# A minibinder for a MipA/OmpV family protein, mutant by mutant

Our starting design was a 66-residue minibinder: MEKKREDFQEVDSPLQLIQILAQKRGFSGAALFALQIFARILRQRNDKSKPSKWLFFFLAFFFNSN

Its target was a MipA/OmpV family protein from Saccharospirillum, possibly a single domain of it: MLPAPSFQLDINGYRLQTRGPGFAADLVPSNRLSLGPVVRYSGGRSEDDLGEKGKGLPTVPASVETGLSVGSGIPWRVVGVPLPGVALAQLDVFTTLPGGHESPYATASGGWVTSVTDRWSLIGTLGASYYSAEYSDRFFSLDDATAQATGLEAYDADAGWQDLSLTLVSNLRWTPRWSLFTLVSVSRYQGDAARSPIIRQLDARNRYLGVLGVSYQWLGD

Here is the predicted structure of the unmutated complex.
Amino acid sequence: MLPAPSFQLDINGYRLQTRGPGFAADLVPSNRLSLGPVVRYSGGRSEDDLGEKGKGLPTVPASVETGLSVGSGIPWRVVGVPLPGVALAQLDVFTTLPGGHESPYATASGGWVTSVTDRWSLIGTLGASYYSAEYSDRFFSLDDATAQATGLEAYDADAGWQDLSLTLVSNLRWTPRWSLFTLVSVSRYQGDAARSPIIRQLDARNRYLGVLGVSYQWLGD
Amino acid sequence: MEKKREDFQEVDSPLQLIQILAQKRGFSGAALFALQIFARILRQRNDKSKPSKWLFFFLAFFFNSN
Repeated sequence: MLPAPSFQLDINGYRLQTRGPGFAADLVPSNRLSLGPVVRYSGGRSEDDLGEKGKGLPTVPASVETGLSVGSGIPWRVVGVPLPGVALAQLDVFTTLPGGHESPYATASGGWVTSVTDRWSLIGTLGASYYSAEYSDRFFSLDDATAQATGLEAYDADAGWQDLSLTLVSNLRWTPRWSLFTLVSVSRYQGDAARSPIIRQLDARNRYLGVLGVSYQWLGD
Repeated sequence: MEKKREDFQEVDSPLQLIQILAQKRGFSGAALFALQIFARILRQRNDKSKPSKWLFFFLAFFFNSN
């Protein structure tokens, strides 16, 4: 289990916080707009990730990605839609740090947050990723030599919208201190990523994540 | 004068770990966004009450298919 320290610093409306395997800053002091740089670690694709199914397939080295994130949220009712909760959107654009293998890509996400009851909250998000030709080549292309060595076909992946994802989170506070949460996520490669012999060999077109958790909040006496 | 500051919030560490694990497995879009939203909701709750400690337990399952 990896340690995962987390923090958020809020200085005069500007924010610096952890975000996954990295950090993000919000440079706009606004309740409706978030904009700022993000830096994060990407683990690529290691020999362990490939496993027995992927023996002989190319690895992708770990890297540091930098980019920008912009996001906004607005209650549905403020835009005239008679729905509960808040609509959210976020656009992230990343590339690797300079080092001779820049791989830019973008992720666009939409979300919906609502309280079904005062004790039960739901979050749903939908996302799509656009990969540059460089990114697609690094992750999904297979050269002639490797194709022959593994018995697969050579393949050249190009730029495009290549990943679609959907995530649902439910949090239920069944007592003032105890909560049950669950997360279900599915991501599905599209386009050139879906047609990659690497993805087919790894059985990895659809990737599923499930989380079941319980939390206890010590509210103080 | 403004006296606000933010320290480590234990409530975010398990969600941070889930984000790290998800990103390593190729979940970058909606899953990371959902977890960011969830973490923000939990932080807002802490900001409105006495400082509190959190205890989290979770199981994470990853599965692939063609």

In the model, the binder's first helix lay along the target's N-terminal stretch, and its second rested against the target's sheet. Its C-terminal strand paired, backbone to backbone, with the target strand running from Y208 to W218.

All the structures and binding effects here are computed estimates that only experiments could confirm. Each mutant was built on the best design so far, which I'll call the working design.

## 1. W54Y+S65I

The prediction for W54Y+S65I was a steep fall in affinity. On the binder's strand, Y54 kept contact with target Q217 but lost S215. Near the tip, S65 had hydrogen-bonded to the backbone of target D203, R205 and N206, and to Y208, whereas isoleucine only grazed Y208. Either mutation could have been responsible, and we kept neither.

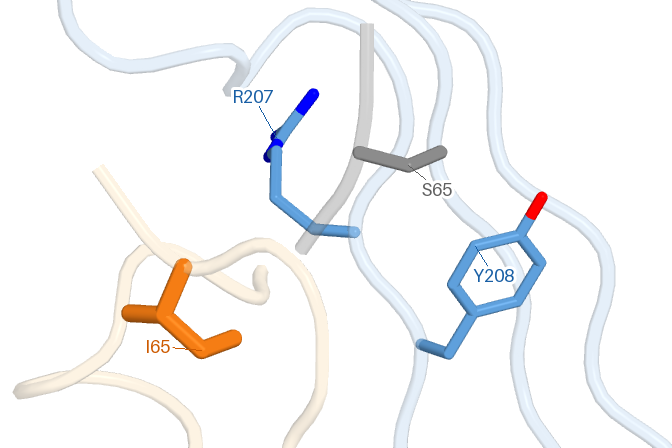
S65I near target R207 and Y208, with the old binder laid onto the new pose; the old side chain is gray, the new one orange and the target's residues blue. The close-ups each come from a single predicted structure, whose polar contacts are dashed; the description keeps to bonds found in a majority of the models.

## 2. S65D

With S65D, the binder likely ranked below the working design. Aspartate held on to target N206 and touched Y208, but lost serine's bonds to D203, R205 and Y208. The binder's neighboring N66 lost hydrogen bonds too. A larger, charged residue probably suited this turn poorly, so serine stayed.

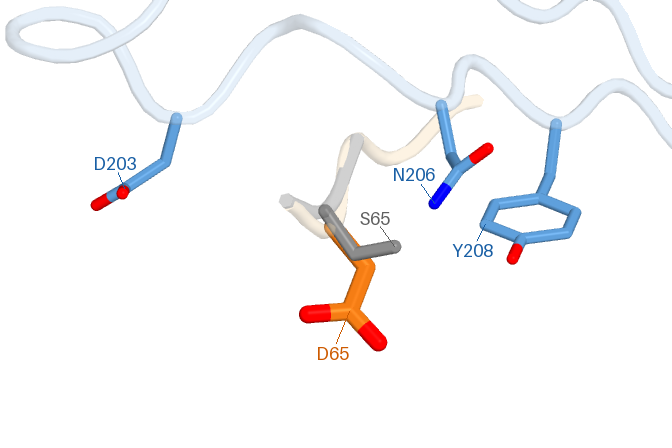
S65D with target D203, N206 and Y208.

## 3. Q16N

With Q16N in place, the binder was predicted to outperform the working design. This first-helix residue kept its contact and hydrogen bond with target G20 while giving up A4. Perhaps the shorter amide made the same bond with less flexibility to lose, though the contacts showed no obvious gain. This mutant became the working design.

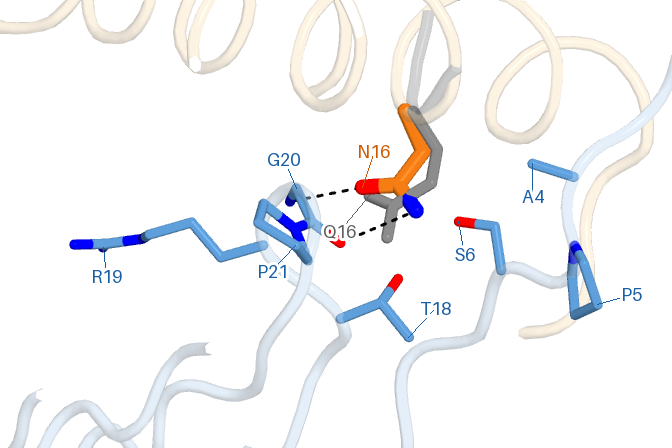
Q16N among target A4, R19, G20 and P21.

## 4. L59P

After L59P, the binder was expected to hold the target far more loosely, and no reliable pose emerged. L59, in the middle of the binder's strand, had paired with the backbone of target L212. Proline has no amide hydrogen to donate and distorts strands, so it probably broke that pairing. We discarded it.

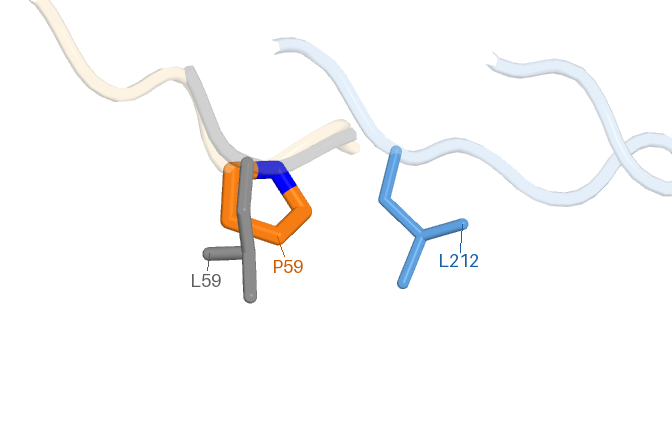
L59P with target L212.

## 5. R40T

When the binder carried R40T, its predicted affinity fell. You might have expected otherwise, since this second-helix arginine sat near the like charge of target R15. But threonine made no lasting target contact, and binder L15 lost touch with target F181. Threonine's weaker preference for helices may have mattered, but the cause was unclear. Arginine stayed.

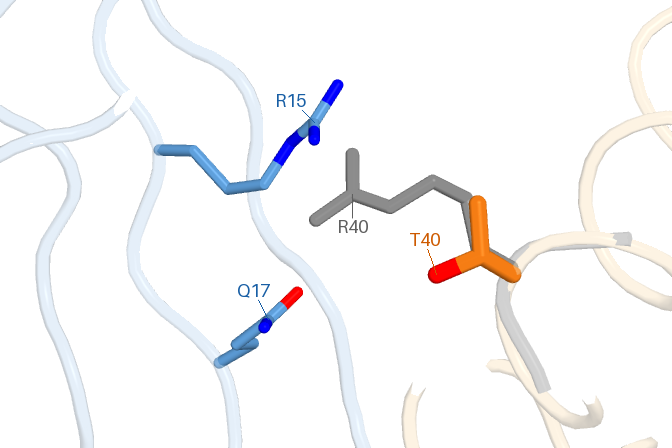
R40T near target R15 and Q17.

## 6. A31V+L32Q

With A31V+L32Q, the binder likely ranked above the working design. Both sat early in the second helix. A31 had offered a backbone hydrogen bond to target T167, whereas valine nestled against T167 and L209. L32 had only brushed target R40, whereas glutamine lay against R19 and hydrogen-bonded to Q90. Each seemed better matched to its surroundings, although we could not divide the credit. Both were carried forward.

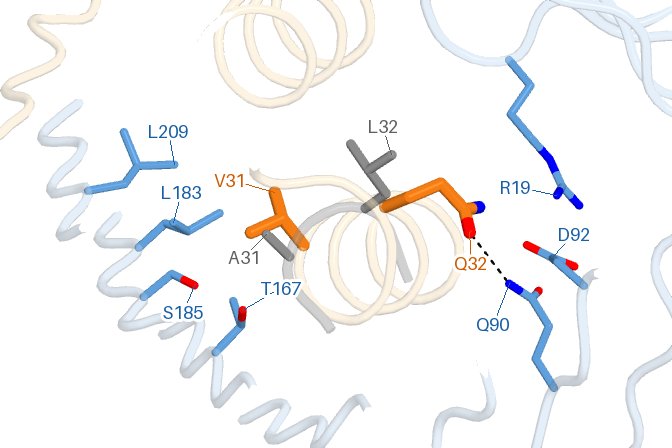
A31V+L32Q with target R19, Q90, T167 and L209.

## 7. E6L

With E6L in place, the binder matched the working design in the predictions. Near the binder's N-terminus, a backbone hydrogen bond to target D10 gave way to a contact with target F7. The exchange apparently brought no net benefit, and we kept glutamate.

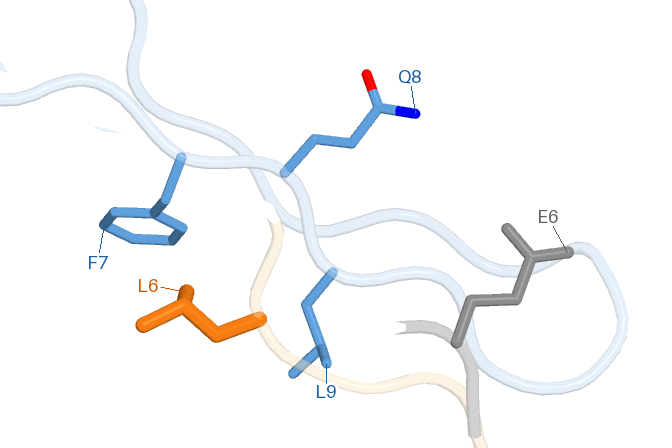
E6L near target F7, Q8 and L9, with the old binder laid onto the new pose.

## 8. F63I+N64L

After F63I+N64L, the modelled hold on the target was much looser. F63 had paired with the backbone of target Y208 and leaned on that residue, while N64 touched A204. Now L64 took over the pairing, I63 moved to target L209, and binder F61 lost its backbone bond to G210. It looked as though the strand's end had slipped out of register. We dropped the pair.

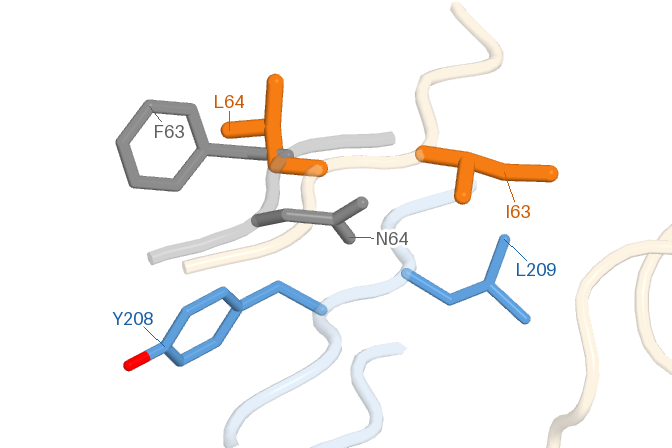
F63I+N64L at target Y208 and L209, with the old binder laid onto the new pose.

## 9. E10K

With the binder carrying E10K, computed affinity held steady. This first-helix glutamate had scarcely reached target S6, and lysine found no consistent partner. Charge probably mattered little so far out on the edge, and the working design stood.

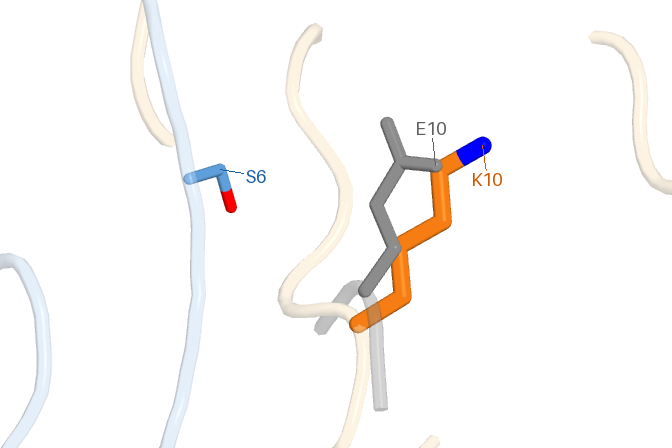
E10K near target S6.

## 10. F33Y+S65L

With F33Y+S65L, the binder likely ranked below the working design. In the second helix, tyrosine kept phenylalanine's contacts with target L88, A89, Q90, S109, G110 and T125, and added a hydrogen bond to the A89 backbone. At the strand's tip, L65 touched target Y208 but lost the backbone bond to R205. Isoleucine and aspartate had lost it too, which cast suspicion on position 65 without clearing the tyrosine. Neither mutation was kept.

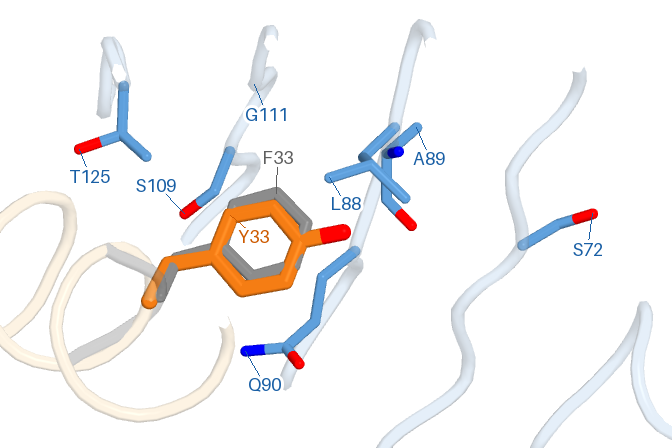
F33Y among target L88, A89, Q90, S109 and T125.

## 11. Q23E+S49E

With Q23E+S49E in place, the binder was predicted to outperform the working design. In the first helix, E23 stayed against target P21 and traded a hydrogen bond to the Y41 backbone for a salt bridge with target R40. At the end of the second helix, S49 had lacked a regular partner, whereas glutamate formed a salt bridge with target R173 and a hydrogen bond with Q217. Charge pairing plausibly helped at one or both sites, and this became the working design.

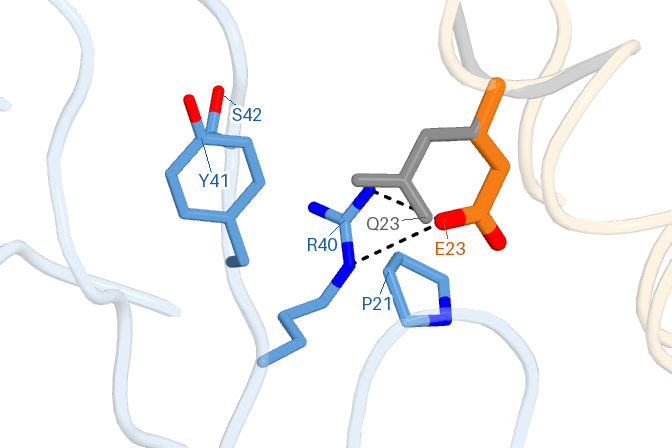
Q23E with target P21, R40, Y41 and S42.

## 12. E23P+F33W

After E23P+F33W, the binder was expected to hold on far more loosely, and its position could not be modelled with confidence. Proline removed the charge that had paired with target R40 and could have disturbed the first helix. Tryptophan may have been too bulky for the site around target L88 and G110. We could not separate these possibilities, and discarded both mutations.

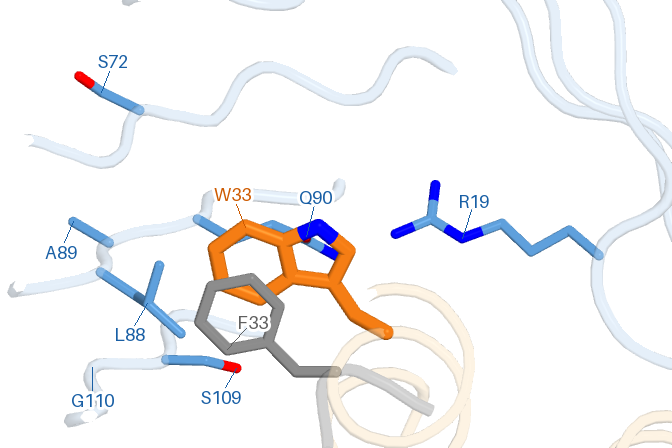
F33W near target L88, Q90, S109 and G110.

## 13. F27Y+F56Y

When the binder carried F27Y+F56Y, predicted affinity fell. In the loop between the helices, Y27 gained a hydrogen bond to the backbone of target Y208 but lost S185 and S187. On the strand, Y56 kept target S215 but lost F181 and G213. The hydroxyls may have pushed one or both rings out of place, so the phenylalanines stayed.

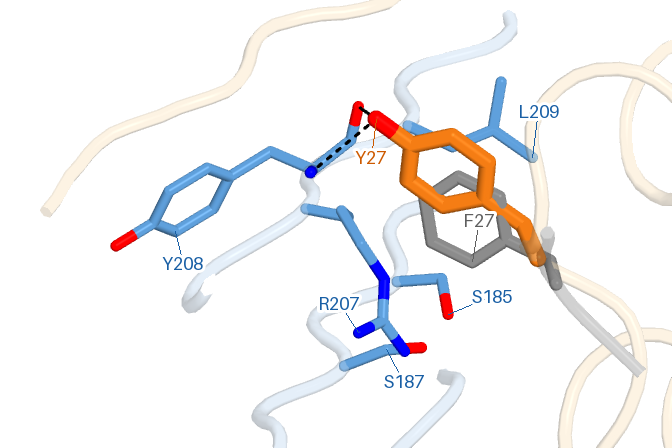
F27Y with target S185, S187, R207, Y208 and L209.

## 14. L15I+L35I

With L15I+L35I, the binder likely ranked alongside the working design. In the first helix, I15 lost leucine's contact with target F181, while in the second, I35 still touched L183. The lost contact was perhaps dispensable, but with no gain we kept the leucines.

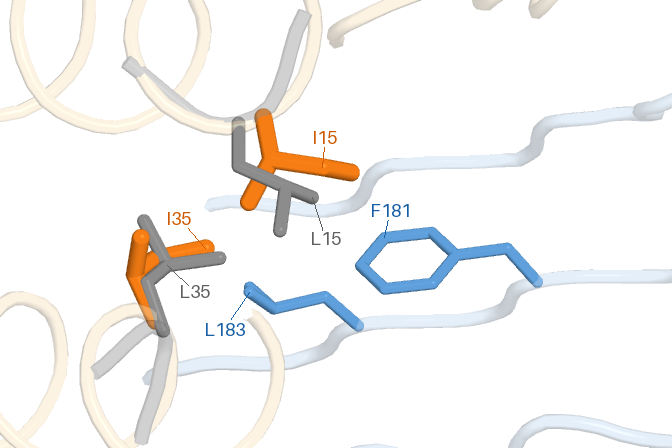
L15I+L35I near target F181 and L183.

## 15. L55F+L59F

With L55F+L59F in place, the binder matched the working design in the predictions. Both strand positions kept their backbone pairing, with target Y216 and L212 respectively, and F55 added contact with Y216 to the existing one with W218. Set beside L59P, this suggested that position 59 mattered mainly for its backbone. The working design stood.

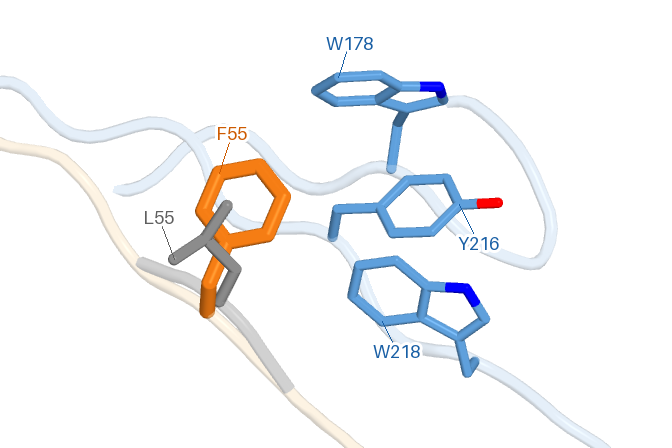
L55F with target W178, Y216 and W218.

## 16. I18V+F62I

After I18V+F62I, the modelled hold was much looser. In the first helix, the shorter V18 hardly reached target V211, which isoleucine had rested against. On the strand, I62 still touched target L209, as phenylalanine had. Losing hydrophobic bulk at either site might have hurt, but the contacts did little to explain so large a drop. We kept neither.

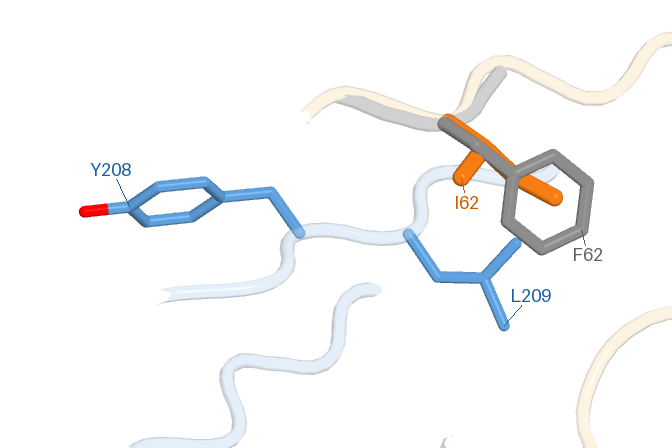
F62I with target Y208 and L209.

## What the target wanted

The best design overall was mutant 11, carrying Q16N+Q23E+A31V+L32Q+S49E and predicted to bind far better than the start: MEKKREDFQEVDSPLNLIQILAEKRGFSGAVQFALQIFARILRQRNDKEKPSKWLFFFLAFFFNSN

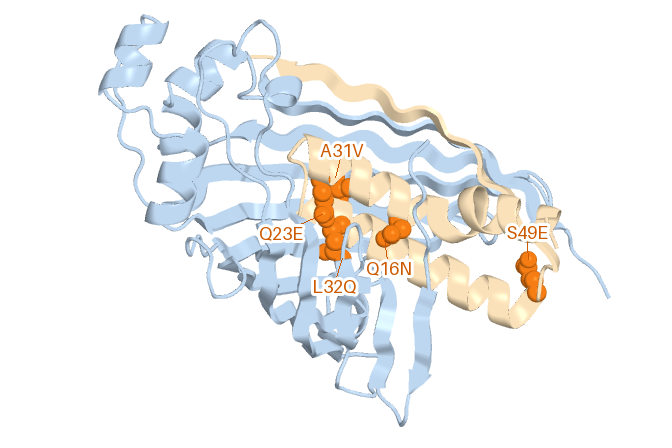
The final complex, with the target pale blue, the binder pale orange and the side chains that differ from the start as orange spheres.

So what did the predictions favor? First came an unbroken binder strand, from S52 to F63, paired in register with the target's edge and followed by a small serine at 65. Next came hydrophobic side chains against the target's sheet: phenylalanine at binder positions 27, 33, 56 and 62, isoleucine at 18 and valine at 31. Polar residues did well where they had partners, with binder N16 at target G20, Q32 at R19 and Q90, and E23 and E49 at R40 and R173. Many of these preferences came from paired mutations, so their individual weight remained uncertain.

The predictions argued against proline in the strand, larger residues at 65 and threonine for the binder's R40. More tentatively, they discouraged replacing F63 and N64 with aliphatic residues, shrinking the hydrophobes at 18 and 62, and enlarging the phenylalanines at 27, 33 and 56. Binder positions 6, 10, 15, 35, 55 and 59 appeared to tolerate some substitutions, provided the strand kept its backbone pairing.